# A minibinder for a Eubacteriales membrane protein

The binder covers a patch made largely of loops, rich in aromatic residues and prolines, on a membrane protein from Eubacteriales. It meets this surface mainly with side chains from its β-strands. All structures and outcomes here are predictions, untested by experiment.

Target sequence: MPIARLASLSGNTFFRLGAPPYSAANVAVPVGIQFPFWPQISDQTSVSAGDIGDPQYLWYLNAVNPALVGTGETVFFAREALFTIPALLATITTTINVKIATDNAFQARMTLTPTIVGLPVIFNFTDGITAQNFVDPGPPFNWQRVYNFTVELPLLATSVGFDLQFEVKTVNYAQPGGTQFTNPAGLLYDIEIGGFLVAPTITAGVPPAITNPLV

Starting binder: MKLSATSLKKAKRIKMTVLEDGEIKELPSLKISKAAFIKDGDDDIYFFMSEEDNVIAIVIEYPDGTLKAVIWSIDNQFDYKSYEVLEVELLDE

Folding the sequences together gives this model.
């Protein structure tokens, strides 16, 4: 069964520090001095479309902004991919596996909009810290693990593709008196999309046109 | 052993003598589960993780030989302390 993949790599993810929309000029970059104890995703499946290689941790600068180490910051990241599928297909069940790691907290949203017929479907993914109204950070840092979410969605035979929008709100916590090494930040993601009978074609949305942006 | 990128590969424990509030203190030794070295310009940055003691330590060595450390809990980044480090000893047992 063909598998498509969207992974955090150089050049494929966009950021915003403020309100939408995203700008094509605001491309996330690989973290230059990566915190060595962050988890990695090294599982590589044989993919039929999309990204190849181990995902990289991304940020909007090659390291945490030194002016914001002490106060923390929120950064939004997004990616848009248009999937085109041959029109000869019967009903397709799409299985999507989303892996996310951040330093520190995240909230993610994935929106799938069929190309021809159907309403958009919205999935929200949370680490439980930012979305569940925690008073304190309480739980351990997210940087120690990769979150894994699985969703299944039947697509009707009348669909010839879909638009996938993926947005992640990240929060790097404040560390008064810290440095770029003691308060690093980064986003890692790996999205695997299965259930295709035939490999899709993927076209990037640049800049991503996120219709249901996170706040 | 003296702190270096080479000795880091052999080290099993790390022991630090620090200056805290004007007093010299010998911190409990940490069993090293993971270690890493990064050179950032002229600074040498040593990373240590002790899963057994639930601690991460970062030791920064500046060009003039002075040392600073930040030590925090693996489970809680807000449970951290910064130290001026007088001496680091790496132990191979």

Each variant is built on the running best, initially the starting binder, and compared with it. Edited residues always belong to the binder.

## Leucine in place of Ile56, proline in place of Gln77, asparagine in place of Phe78

For predicted binding, these edits are inconsequential. Leu56 keeps the target's Trp143 and adds Phe37, while Pro77 gives up a hydrogen bond to the target's Asn104 and packing on Phe141 and Tyr173. Position 78 remains peripheral. Gains and losses may cancel, and the running best stays.

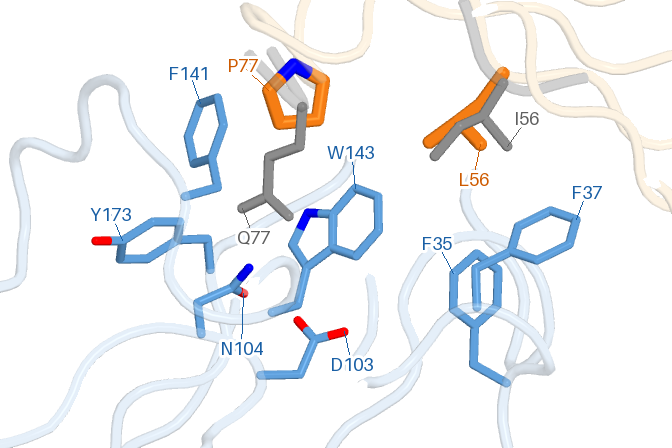
Pro77 and Leu56 near target Asn104, Phe37 and Trp143, with old side chains gray, new ones orange and target residues blue. Each close-up shows one of several predicted models, with close polar atoms joined by dashes; the text goes by what most predictions agree on, which may be fewer bonds.

## Tyrosines in place of Ile45 and Phe47

When these edits are applied, contact with the target should persist about unchanged. Tyr45 rests on the target's Phe181, as isoleucine does, and Tyr47 keeps the original ring's partners, Phe35, Pro36 and Phe37. Neither edit is kept.

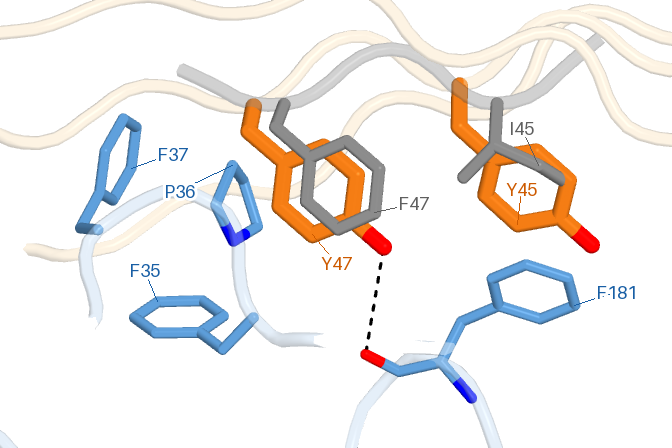
Tyr45 and Tyr47 with target Phe35, Pro36, Phe37 and Phe181.

## Valine in place of Ala36, tyrosine in place of Ile38

Edited this way, the binder is predicted to bind far less strongly. Ala36 and Ile38 originally lie against the target's Pro36 and Ile33, respectively. The variant has no reliable placement, perhaps because larger side chains crowd that loop.

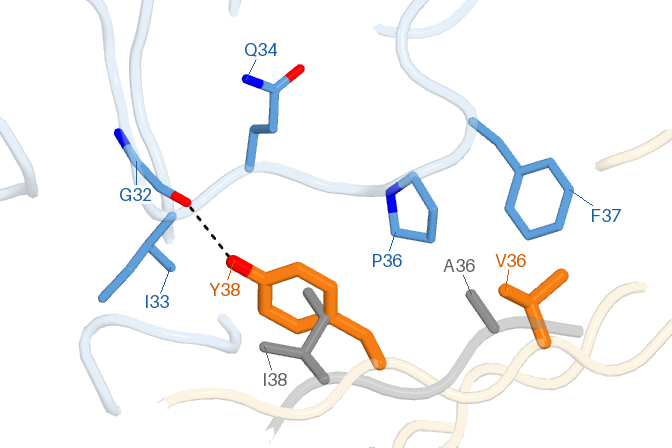
Val36 and Tyr38 beside target Ile33 and Pro36.

## Tyrosine in place of Lys34, threonine in place of Ile45, arginine in place of Gln77

Once this variant is adopted, the binder is expected to bind much more loosely. The original residues touch the target's Phe37, Phe181 and Asn104, respectively. With the new complex uncertain, the loss cannot be traced to any one edit.

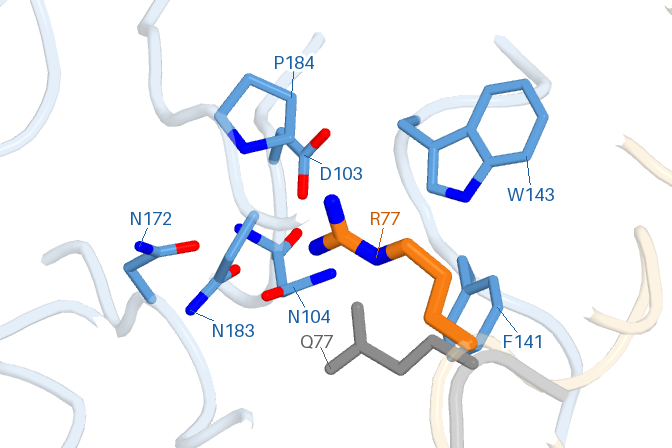
Arg77, laid onto the earlier pose, near target Asn104 and Phe141.

## Tyrosine in place of Phe47, lysine in place of Trp72

For predicted binding, this pair is harmful, and no dependable pose emerges. Lysine replaces a ring lying on the target's Thr182 with a flexible, charged chain. That could be costly, but the accompanying tyrosine prevents a firm attribution.

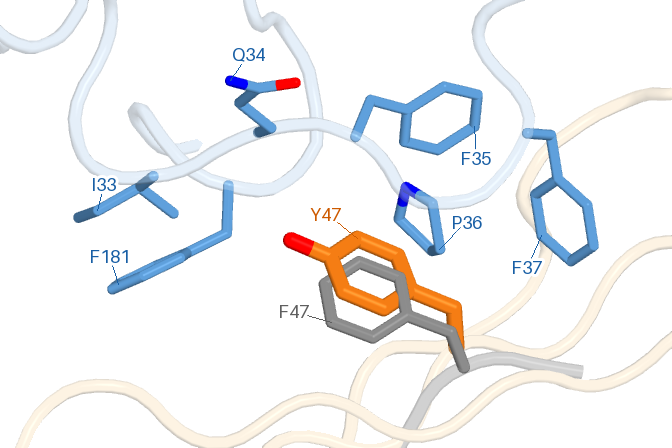
Tyr47 with target Phe35, Pro36, Phe37 and Phe181.

## Leucine in place of Ala36, proline in place of Ile56, valine in place of Phe78

With these edits, contact with the target should weaken. The binder shifts: Leu36 adds the target's Phe37, Pro56 adds Phe35 and Val78 settles on Tyr173, while binder Ile38 leaves target Ile33. The new contacts do not explain the decline, though proline lacks a backbone NH and may disturb its strand.

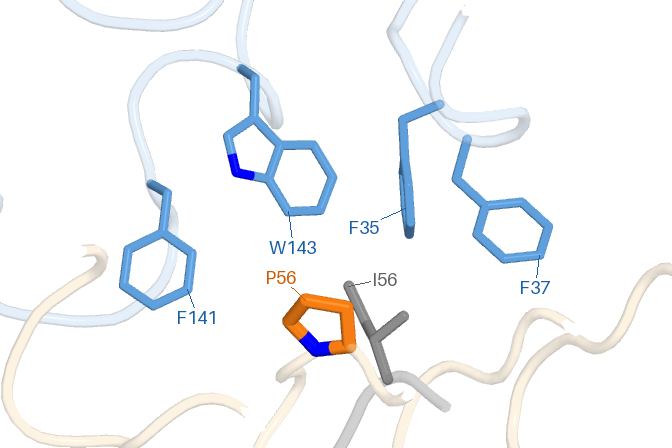
Pro56 near target Phe35 and Trp143.

## Proline in place of Ile74, leucine in place of Phe78

So edited, the binder is predicted to bind less strongly. Pro74 loses isoleucine's faint contact with the target's Phe141, Trp143 and Gln144, while Leu78 gains Pro137. The pose moves, separating binder Ile56 from target Trp143 and binder Trp72 from target Thr182. Another proline within a strand may be responsible.

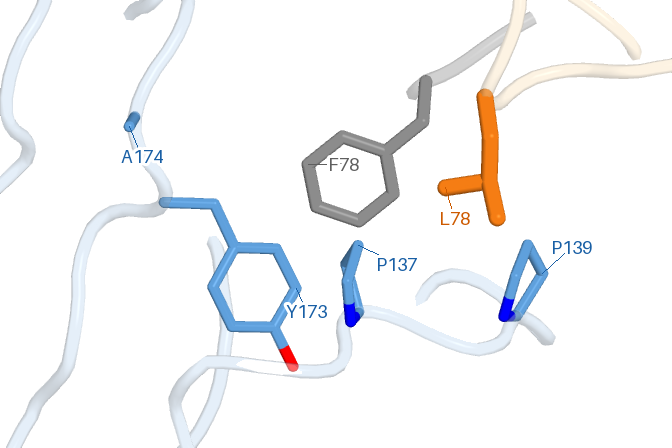
Leu78 near target Pro137 and Tyr173.

## Tyrosine in place of Phe47

Once this variant is adopted, the binder is expected to bind about as before. The ring still lies on the target's Phe35, Pro36 and Phe37, so this background appears to accommodate the hydroxyl. The starting binder remains the running best.

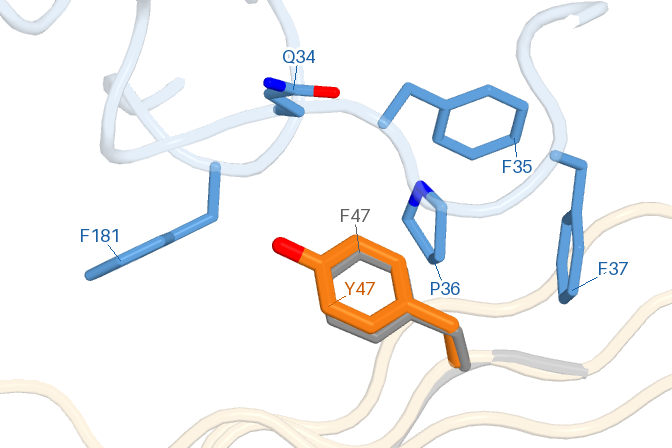
Tyr47 against target Phe35, Pro36 and Phe37.

## Tryptophan in place of Met49, lysine in place of Ile58

For predicted binding, these edits are very harmful, leaving the binder's position unresolved. Met49 originally contacts the target's Phe37 and Trp143, and Ile58 its Phe181 and Thr182. A rigid, bulky ring and a charge could each disrupt this largely nonpolar packing.

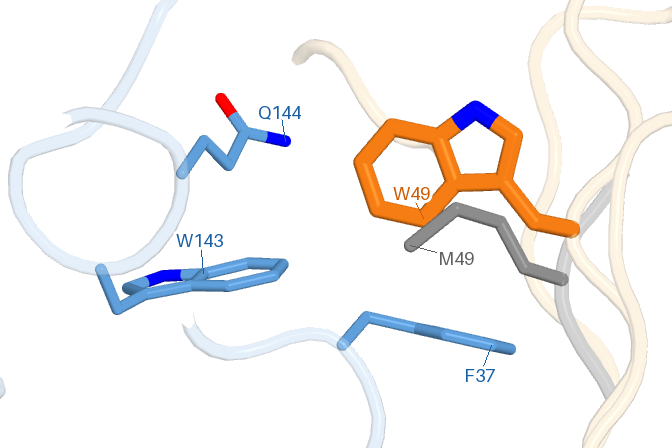
Trp49 near target Phe37, Trp143 and Gln144.

## Tyrosine in place of Lys34, tryptophan in place of Ala36, valine in place of Asp75

When these edits are applied, contact with the target should weaken sharply. No trustworthy complex results. Asp75 only grazes the target's Pro139 and Phe141, so crowding by the new rings at its Pro36 and Phe37 is a plausible, unproven cause.

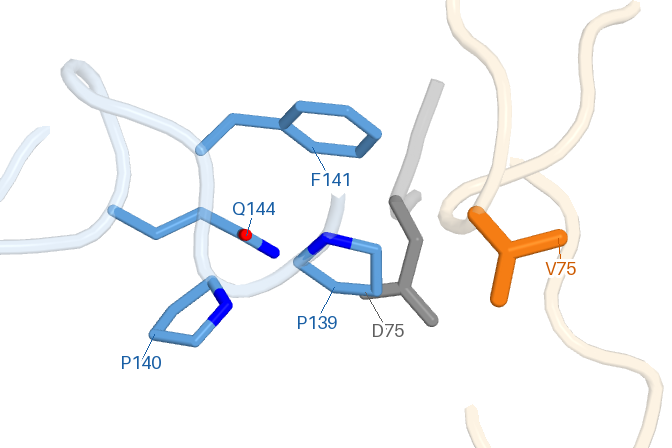
Val75 near target Pro139 and Phe141.

## Tryptophan in place of Phe47, tyrosine in place of Trp72, isoleucine in place of Asp75

With these changes, the binder is predicted to bind far less strongly and cannot be placed with confidence. Tryptophan may be too large for the site on the target's Phe35, Pro36 and Phe37, but the ring on Thr182 changes too, and no edit is isolated.

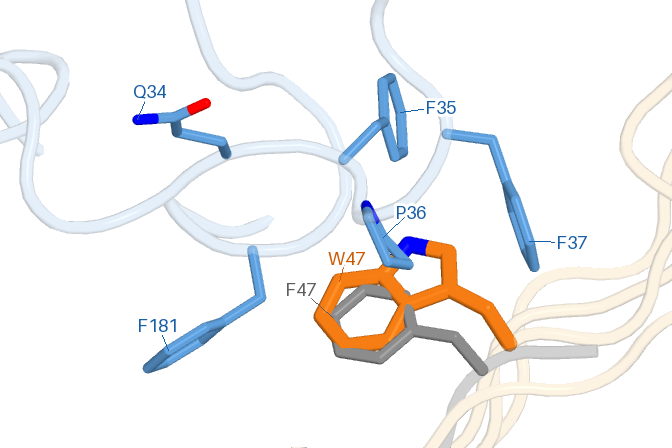
Trp47 with target Phe35, Pro36, Phe37 and Phe181.

## Glutamates in place of Met49 and Ile58

Once this variant is adopted, the binder is expected to bind more loosely. Glu49 keeps the target's Phe37 but loses Trp143, and Glu58 only brushes Phe181 and Thr182. Binder Trp72 also leaves target Thr182. Carboxylates probably suit this surface poorly because it offers them no opposite charge.

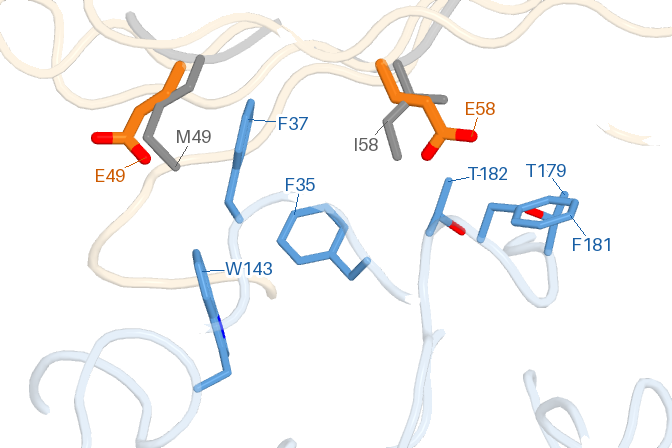
Glu49 and Glu58 near target Phe37, Trp143, Phe181 and Thr182.

## Tyrosine in place of Ile45, glycine in place of Phe78, arginine in place of Ser82

For predicted binding, this combination is beneficial, and it becomes the running best. Tyr45 stays on the target's Phe181, Gly78 sheds a marginally engaged ring, and Arg82 just reaches the target's Pro176 and Gly177, where serine has no lasting contact. Binder Ile38 gains target Pro36. These modest changes do not reveal which edit matters.

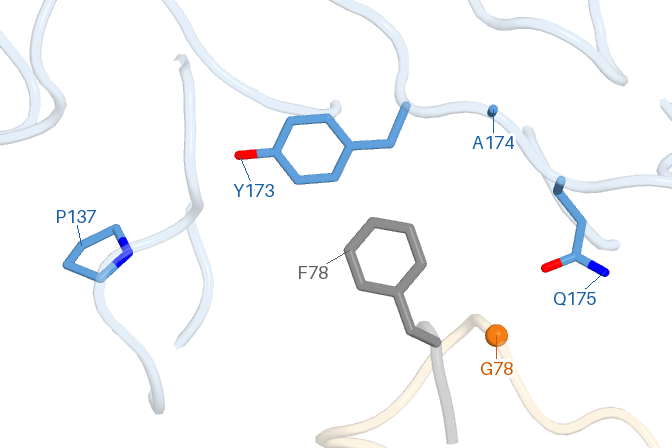
Gly78 near target Pro137, Tyr173 and Ala174.

## Methionine in place of Lys34, serine in place of Ala36

When this pair is applied, contact with the target should weaken, so it is dropped. Met34 still touches the target's Phe37, and Ser36 its Pro36. The unchanged contacts leave the loss unexplained, although a hydroxyl may sit poorly against proline's nonpolar ring.

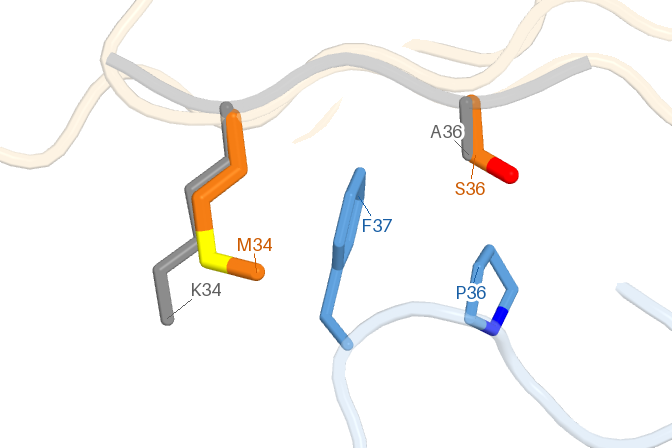
Met34 and Ser36 with target Pro36 and Phe37.

## Tyrosine in place of Phe47, on the Tyr45, Gly78 and Arg82 background

If edited this way, the binder is predicted to bind far less strongly, with no credible pose. In the running best, Phe47 touches the target's Phe181 as well as Phe35, Pro36 and Phe37. This more enclosed site may lack room for a hydroxyl that the starting binder tolerates.

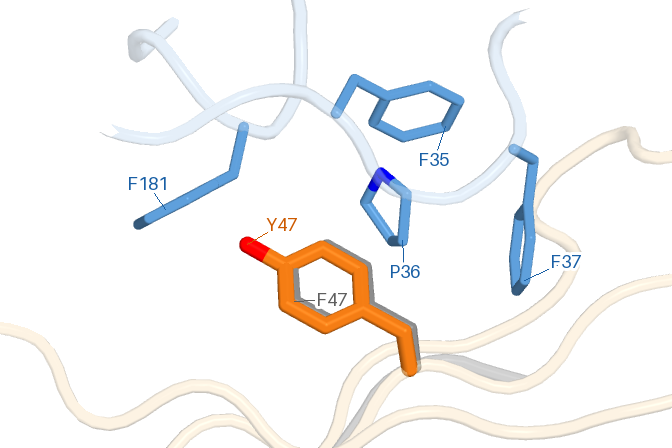
Tyr47, laid onto the earlier pose, among target Phe35, Pro36, Phe37 and Phe181.

## Glutamine in place of Trp72

Once this variant is adopted, the binder is expected to bind more tightly. Tryptophan lies against the target's Phe35 and Thr182. Glutamine gives up Phe35 but stays on Thr182, forming hydrogen bonds to its backbone and to the target's Gln175. A neutral amide seems well suited to these polar partners, and the edit joins the running best.

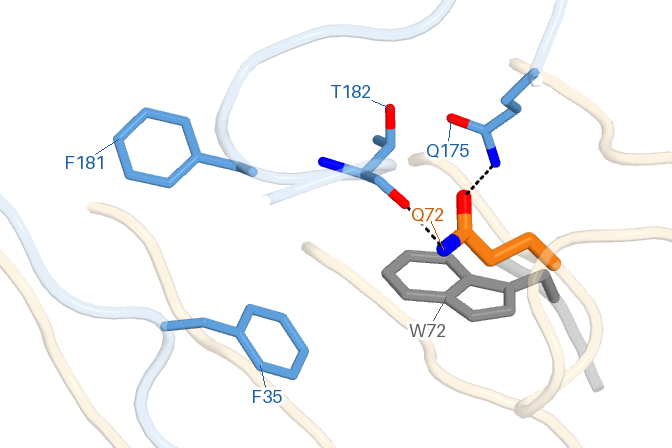
Gln72 with target Phe35, Gln175 and Thr182.

## Lysine in place of Ala35, tyrosine in place of Phe47, serine in place of Lys68

For predicted binding, these edits are very harmful and are discarded. Position 35 still only skims the target's Phe37, and position 68 stays clear. Tyr47 hydrogen-bonds to the target's Phe181 backbone but no longer packs against that residue, and binder Ile74 loses target Trp143. Tyrosine's previous result makes it the likeliest cause.

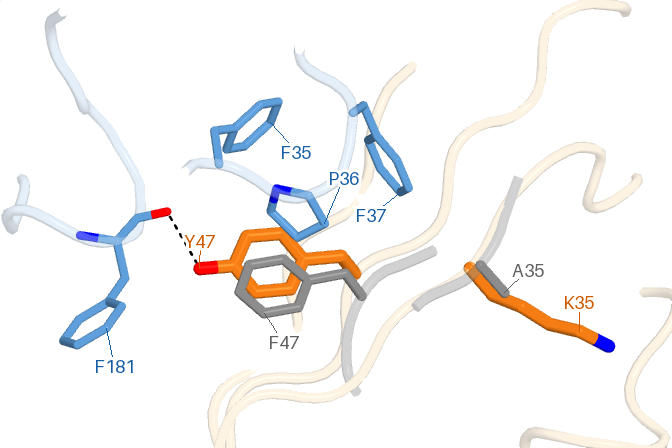
Tyr47 and Lys35 near target Phe35, Pro36, Phe37 and Phe181.

## Serine in place of Phe48, valine in place of Ile74

When these edits are applied, contact with the target should strengthen, and both are kept. Position 48 only grazes the target's Phe37, before and after. Val74 retains the target's Phe141 but gives up Gln144 and Trp143, including a backbone hydrogen bond to the latter.

The binder shifts, bringing its Ile56 onto target Pro139 and Phe141 and its Ala36 onto target Phe37, while contacts with target Trp143, Phe181 and Thr182 loosen elsewhere. The new seating may explain the gain, but neither edit is tested alone.

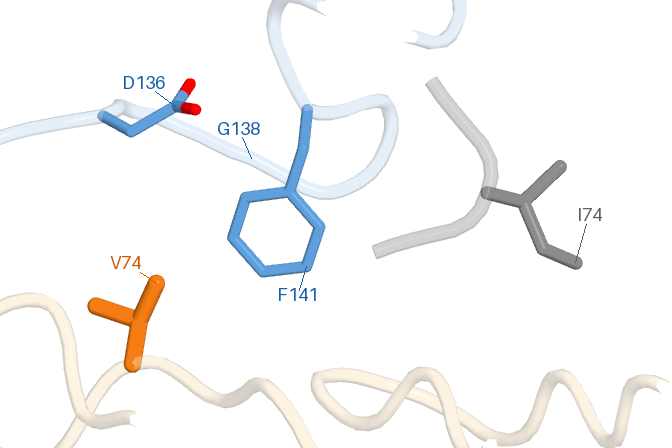
Val74 near target Asp136, Gly138 and Phe141, with the old binder laid onto the new pose.

## The final design

The last variant is the best overall, with a confidently modelled interface and predicted binding far better than the start's. It carries Tyr45, Ser48, Gln72, Val74, Gly78 and Arg82.

Final binder: MKLSATSLKKAKRIKMTVLEDGEIKELPSLKISKAAFIKDGDDDYYFSMSEEDNVIAIVIEYPDGTLKAVIQSVDNQGDYKRYEVLEVELLDE

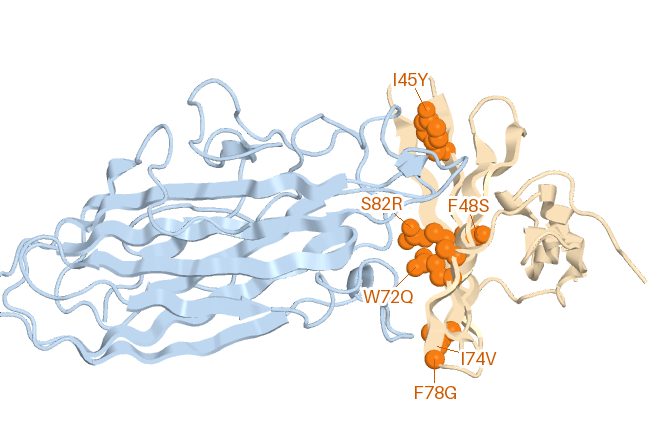
The final complex, with the target pale blue, the binder pale orange and changed side chains as orange spheres.

## What this target wants

The predictions favor a nonpolar center built around binder Phe47, which touches the target's Phe35, Pro36, Phe37 and Phe181. Small Ala36 and aliphatic Ile38, Met49 and Ile58 cover the same target loop from Ile33 to Phe37. Binder Tyr45 and Ile60 rest on target Phe181, while binder Ile56, Val74 and Tyr80 gather around target Phe141.

Around that center, they favor side chains that can hydrogen-bond. Binder Gln72 is the only gain isolated to one edit, and in the final pose it bonds to target Trp143. Binder Glu51, Tyr62 and Arg82 bond to the target's Gln144, Thr179 and Ala174 backbone, respectively.

The clearest thing to avoid is tyrosine at binder position 47 once that ring also meets target Phe181. On evidence from combined edits only, the predictions also disfavor replacing binder Ala36, adding charges at 49 and 58, and placing prolines at strand positions 56 and 74.